Side-chain changes in a nanobody against a Corallococcus STAS domain

The site addressed here, on a STAS domain-containing protein from Corallococcus, mixes charged side chains, small hydrophobic patches and exposed loop backbone. A binder must cover the greasy parts while satisfying polar groups that would otherwise face water. The structures and binding effects described are computed predictions, not measurements.

Target sequence: MEPSSATVRTLTPTESELAGAGVPLLLADAQRAFSAGVTTLLLDLRRVSRLDARAADTLVRLARRAPGHVRLVLLSPAPSARFILQALRLKEIFEIHEDAAEVLRAAS

Starting nanobody (VHH, 123 residues): QVQLVETGGGLVQAGGSLRLSCAASGSISSIIKTGWFRQAPGKEREFVATIAVRLGIIYYADSVKGRFTISRDNGKNMVYLQMHSLKPEDTAIYYCAAKDNPLANYPGNYKYWGQGTQVTVSS

Numbering runs sequentially along each chain and follows no antibody scheme. Every change is in the nanobody, and each variant is compared with the parent sequence, the best design up to that point.

Y106I, in CDR3, reduces predicted binding. The tyrosine lies against target M1, E2, P3 and H69 and hydrogen-bonds to the H69 backbone, whereas isoleucine makes no lasting contact. Nanobody F47 also leaves target G68, and nanobody L55 loses its backbone hydrogen bond to target R64, suggesting a wider loosening.

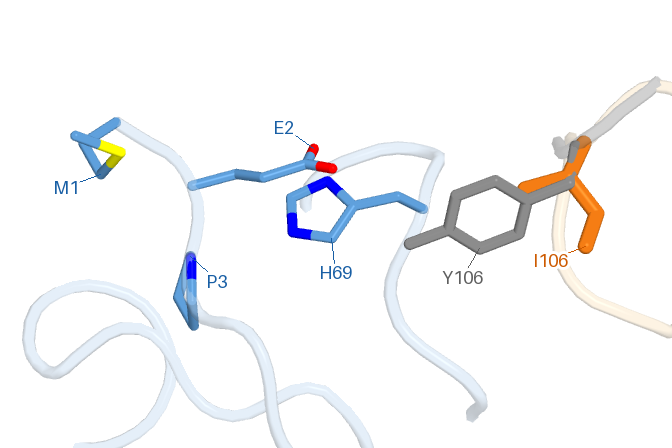
Y106I beside target M1, E2, P3 and H69, with the old side chain gray, the new one orange and target residues blue. These views use one predicted model apiece and draw its polar contacts as dashes; the text follows the consensus of the predictions, so the two can differ.

With Y106L, predicted binding is essentially unchanged. Leucine only grazes target H69, and the bond from nanobody L55 to target R64 again disappears. The tyrosine's contacts thus seem dispensable here, and the contacts do not clearly explain why leucine fares better than isoleucine. The parent sequence is retained.

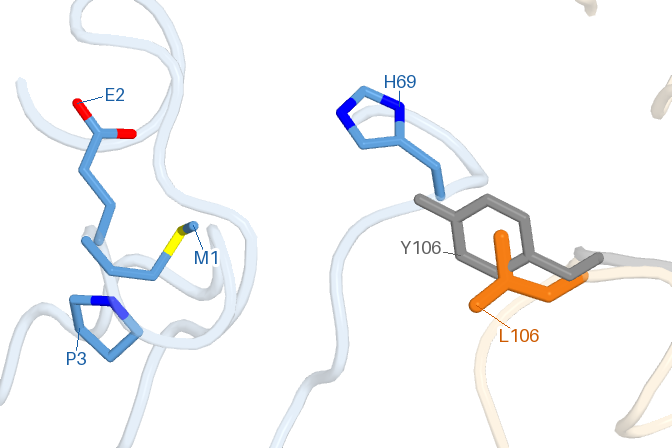
Y106L with target M1, E2, P3 and H69.

The combination of L55M and Y59K in CDR2 with P102Q in CDR3 scores far below the parent sequence. Originally, L55 contacts target R64 and I93, Y59 rests on target G68, and P102 lies along target E92 to E95. The variant has no reliable modelled placement. Exchanging rigid proline for flexible glutamine could unsettle CDR3, but no single change can be blamed.

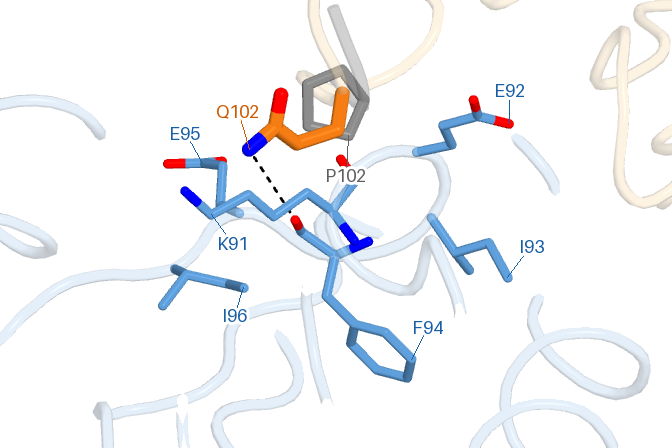
P102Q near target residues K91 to I96.

L103N, in CDR3, is expected to reduce affinity sharply. Leucine packs against target E95, which the shorter, polar asparagine scarcely reaches. Nanobody P102 loses target E92, and the backbone-involving hydrogen bonds of nanobody L55 and Y106 vanish too. Packing at position 103 may therefore help seat the whole loop.

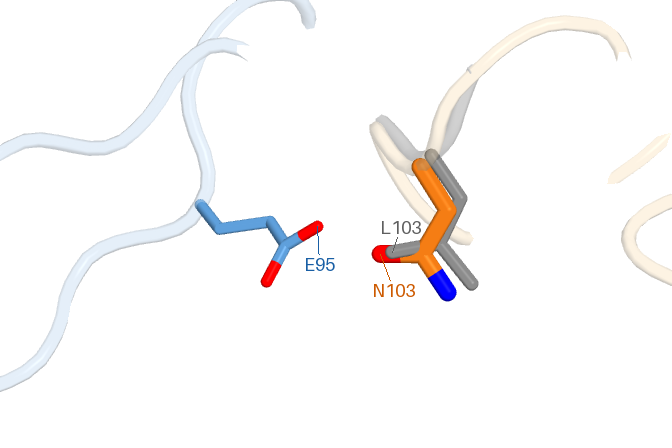
L103N beside target E95.

Combining Y59T, P102K and A104L gives a much poorer predicted binder. The original residues cover target G68, E92 to E95, and H69, respectively, while their replacements yield no trustworthy binding arrangement. Loss of two rings and added bulk at CDR3 position 104 are all plausible causes.

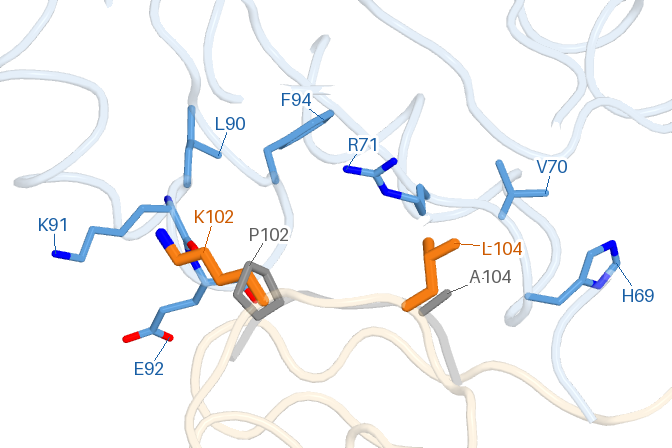
P102K and A104L overlaid on the earlier pose, near target H69, R71, E92 and F94.

A104T alone is expected to hurt considerably. Like alanine, threonine touches target H69, and it also reaches target R71, but nanobody Y106 loses both its packing and its hydrogen bond at H69. Since Y106L gives up much the same at little cost, that loss is an incomplete explanation. The branched threonine may fit poorly where a methyl group suffices.

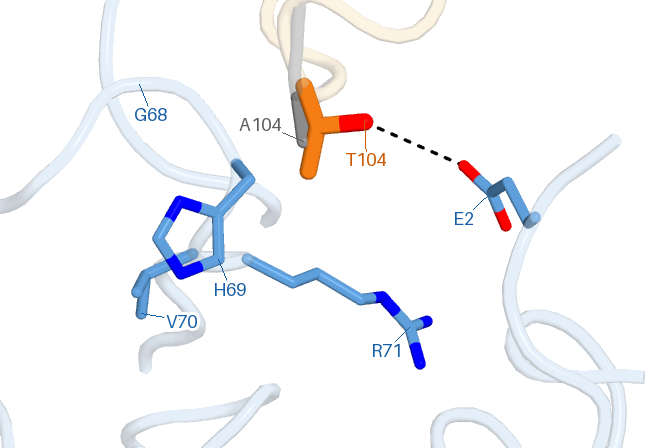
A104T near target G68, H69 and R71.

K33Y, in CDR1, improves predicted binding and becomes the parent sequence. Lysine merely brushes target E92, and tyrosine brushes E92 and I93. Elsewhere, nanobody Y59 gains a hydrogen bond to the backbone of target A63, while F47 loses target G68 and Y106 loses its bond to target H69. With so little direct contact, the benefit may come from a small adjustment in how the nanobody sits.

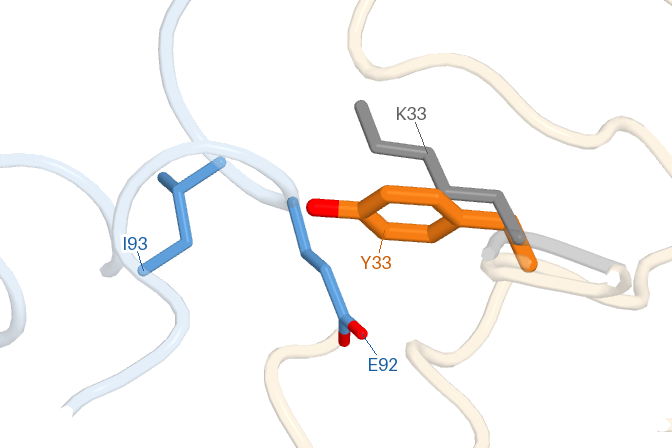
K33Y beside target E92 and I93.

Y59L scores below this new parent sequence. Tyrosine bonds to the target A63 backbone and packs against target A66 and G68, whereas leucine only skims A63, R64, A66 and G68. A new backbone hydrogen bond between nanobody N105 and target H69 does not compensate. A flat ring tipped with a hydroxyl appears better suited to this turn at the end of a helix.

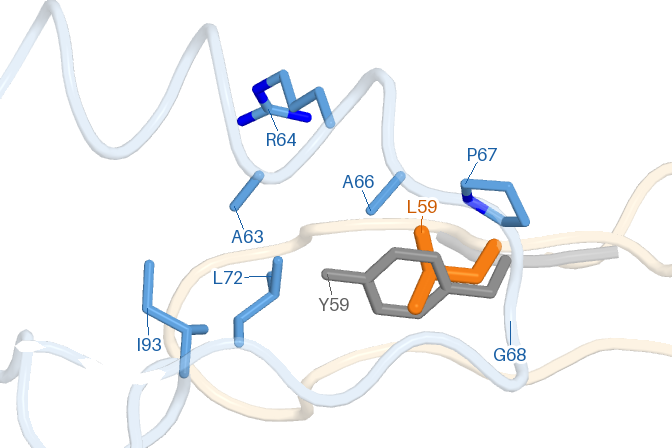
Y59L among target A63, R64, A66, P67 and G68.

Predicted binding is greatly reduced by I57P in CDR2. Isoleucine occupies a patch formed by target V60, R64 and I93, and with proline no dependable complex is modelled. Proline offers less hydrophobic reach, lacks a backbone NH and restricts the chain, any of which could disturb the fit.

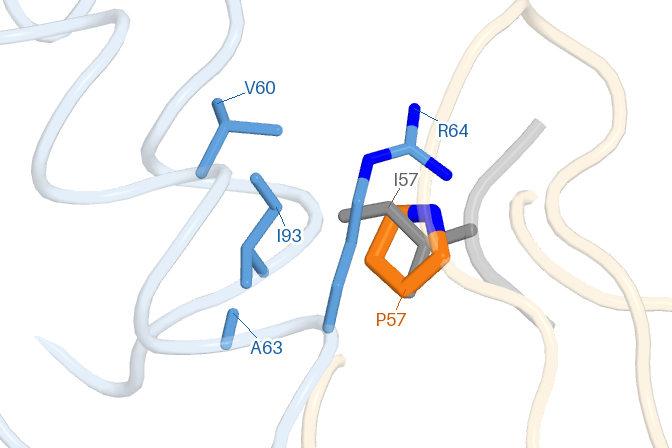
I57P overlaid on the earlier pose, with target V60, A63, R64 and I93.

A variant carrying R54Y, I57H and A104M is likewise a far poorer predicted binder. In the parent sequence, CDR2 residue R54 forms a salt bridge with target E92 despite lying against the like-charged R89, I57 covers the hydrophobic patch, and A104 touches target H69. The variant's placement is uncertain. It removes a charge pair, adds polarity at the patch and enlarges the alanine, and these effects cannot be separated.

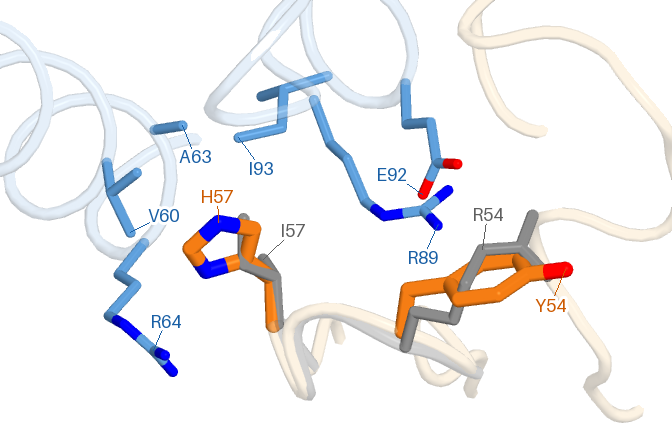
R54Y and I57H overlaid on the earlier pose, near target V60, R64, R89, E92 and I93.

Together, Y33S, G56Y and L103R are expected to enhance affinity, and all three enter the parent sequence. Serine gives up the faint contacts of Y33. In CDR2, Y56 makes a backbone hydrogen bond to target R64, which glycine hardly touched. R103 packs against target E95 as leucine did; its positive charge may suit the glutamate, although no salt bridge is seen. Nanobody F47 regains target G68, Y59 adds target P67, and Y106 recovers its bond to target H69. The gain belongs to the set as a whole.

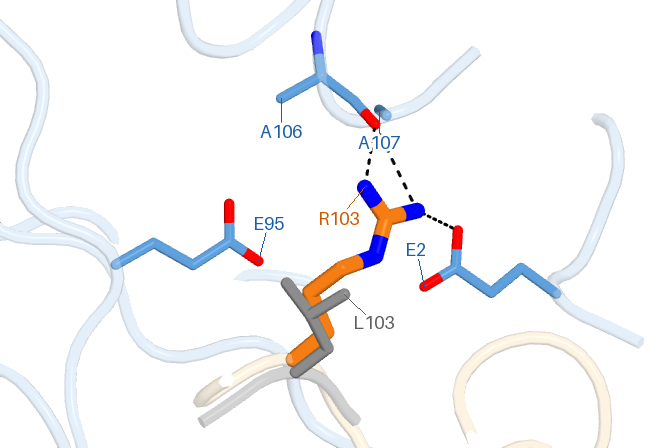
L103R with target E2, E95, A106 and A107.

Making Y56G, R103L and Y106L together reduces predicted binding markedly. The nanobody adopts a different pose, in which G56 and L106 lose their hold on target R64 and the H69 region, and L103 grazes target L88 and R89 instead of E95. Each of these residues was tolerated earlier, so their effects seem to depend on the surrounding sequence.

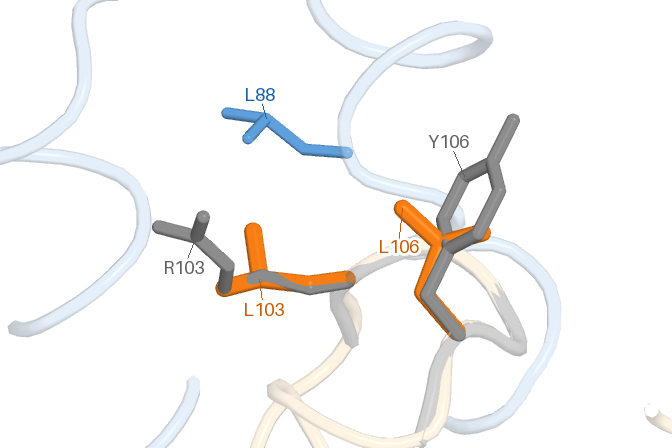
Y106L and R103L near target L88, with the old binder overlaid on the new pose.

R103G scores well below the parent sequence. Glycine keeps only a trace of the contact with target E95, and nanobody P102 slips off target E92 and I93. As with asparagine, a residue too short to pack against E95 seems to weaken its neighbor's seating, and glycine may also make the loop more flexible.

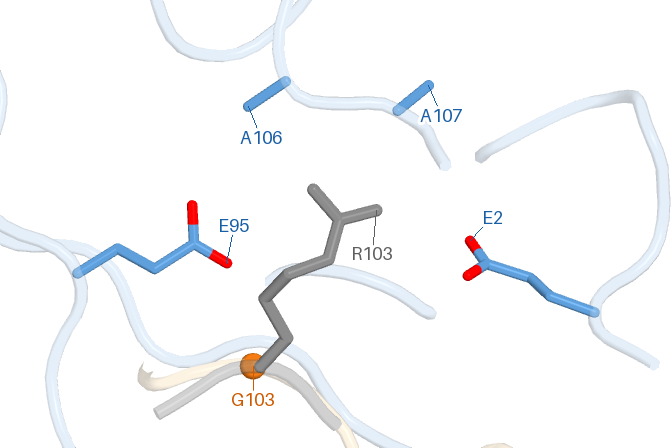
R103G with target E2, E95, A106 and A107.

Y106I in the present background leaves predicted binding about unchanged and is not carried forward. Isoleucine forfeits the tyrosine's hydrogen bond and its contacts with target M1, E2 and P3, but this time it packs against H69. The improved parent sequence may hold CDR3 well enough to accommodate a change that was costly earlier.

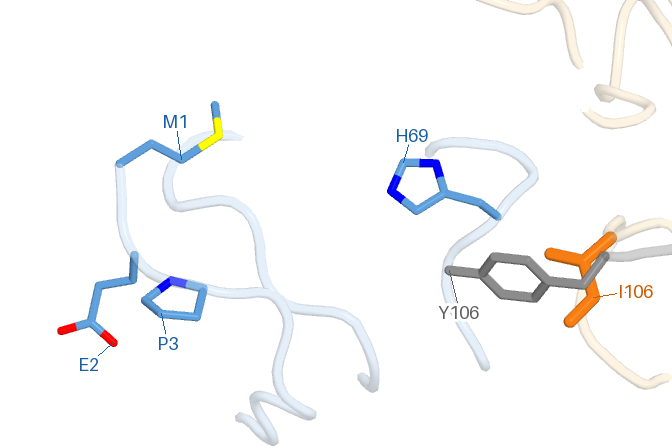
Y106I beside target M1, E2, P3 and H69.

N105D, in CDR3, is expected to hurt binding severely. Asparagine packs against target G68 and hydrogen-bonds to its backbone through both main chain and side chain, whereas the aspartate variant has no convincing pose. Aspartate is nearly the same shape, but its side chain cannot donate a hydrogen bond and would probably place a negative charge near a backbone carbonyl.

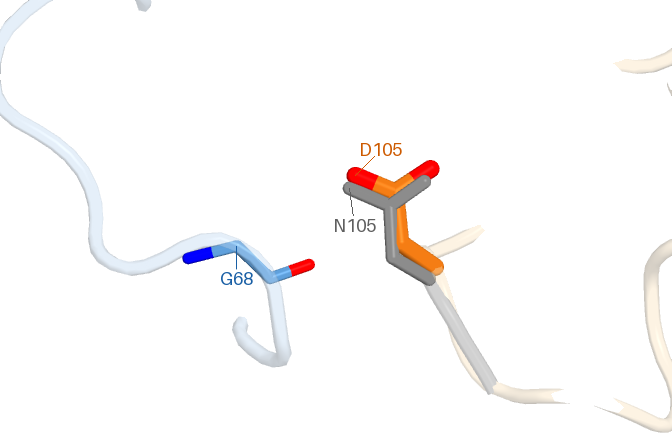
N105D overlaid on the earlier pose, beside target G68.

R54Y, Y59R and P102F together make a much poorer predicted binder. They replace the salt bridge to target E92, the ring over target A66 to G68, and the proline along target E92 to E95. No reliable complex remains to show which replacement matters most.

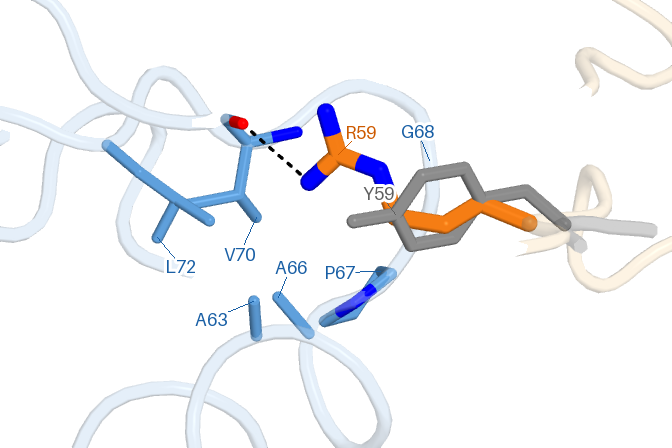
Y59R near target A63, A66, P67 and G68.

Predicted binding also drops steeply with R54K, Y59N and Y106F. K54 touches target E92 without forming the arginine's salt bridge, yet stays near the positive R89. N59 bonds to the backbone of target A66 instead of A63 and keeps packing only at G68, while F106 retains only packing against target H69. Nanobody F47 and P102 lose target G68 and E92, respectively. Because position 106 can tolerate substitution, the CDR2 changes are the likelier causes, though neither is isolated.

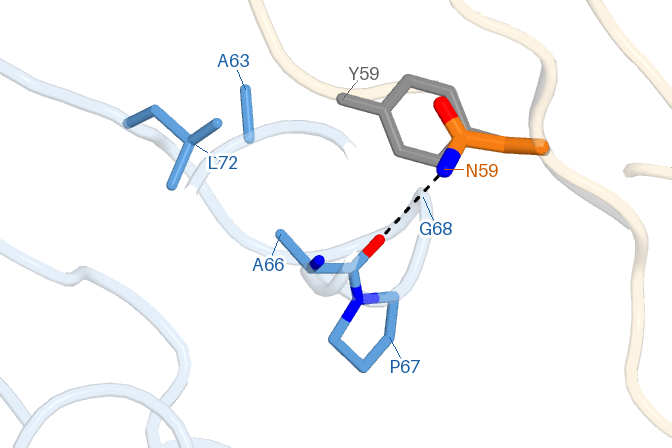
Y59N near target A63, A66, P67 and G68.

The set S33K, Y56G and R103G scores far below the parent sequence. K33 makes faint contact with target E92 and I93 where serine had no lasting contact, while the glycines scarcely touch target R64 and E95, their predecessors' partners. CDR2 rearranges: L55 leaves target R64 and I93 for E92, R54 gains a backbone hydrogen bond to E92, and Y59 loses target A66. R103G is damaging alone and could account for much of the loss.

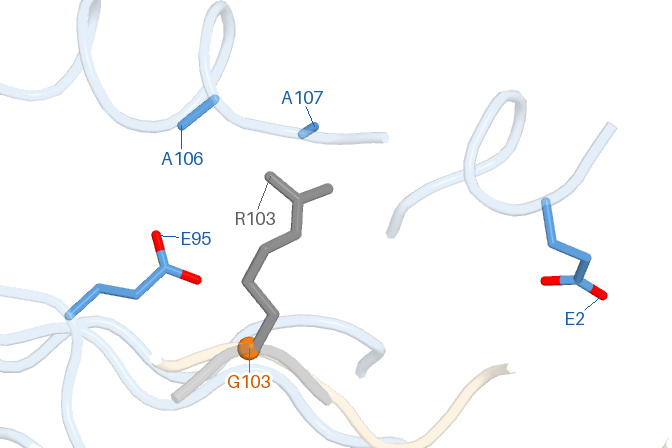
R103G near target E2, E95, A106 and A107.

The best design overall carries K33S, G56Y and L103R relative to the start. It is a better predicted binder than the starting nanobody, and its interface is modelled with confidence.

Final sequence: QVQLVETGGGLVQAGGSLRLSCAASGSISSIISTGWFRQAPGKEREFVATIAVRLYIIYYADSVKGRFTISRDNGKNMVYLQMHSLKPEDTAIYYCAAKDNPRANYPGNYKYWGQGTQVTVSS

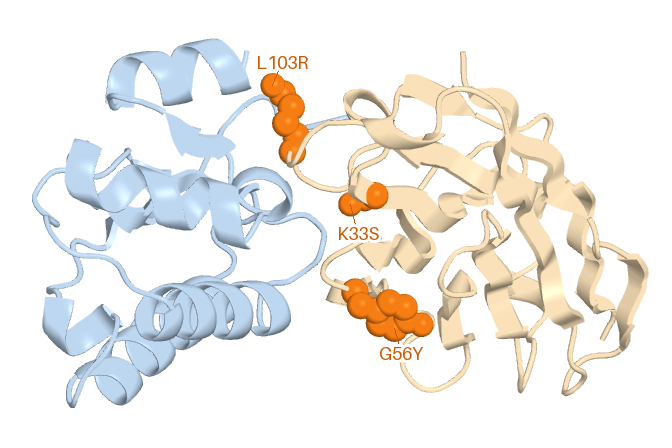
The final complex, with the target pale blue, the nanobody pale orange and side chains that differ from the start shown as orange spheres.

For this target, the predictions favor an interface carried by CDR2 and CDR3. In CDR2, they favor hydrophobic I57 against target V60, R64 and I93, and Y59 with its ring over target A66 to G68 and a hydrogen bond to the A63 backbone. In CDR3, they favor a long side chain at 103, arginine or leucine, against target E95, a small alanine at 104 beside target H69, and a neutral amide at 105 for the target G68 backbone.

Nanobody R54 paired with target E92, L55 against target I93, and P102 along target E92 to E95 also appear worth keeping, although they were only altered in combinations. The same caution applies to Y56 beside target R64. Positions 33 and 106 accept more variety, with tyrosine the safest choice at 106. The predictions argue against proline at 57, leucine at 59, short residues at 103, added bulk at 104 and negative charge at 105.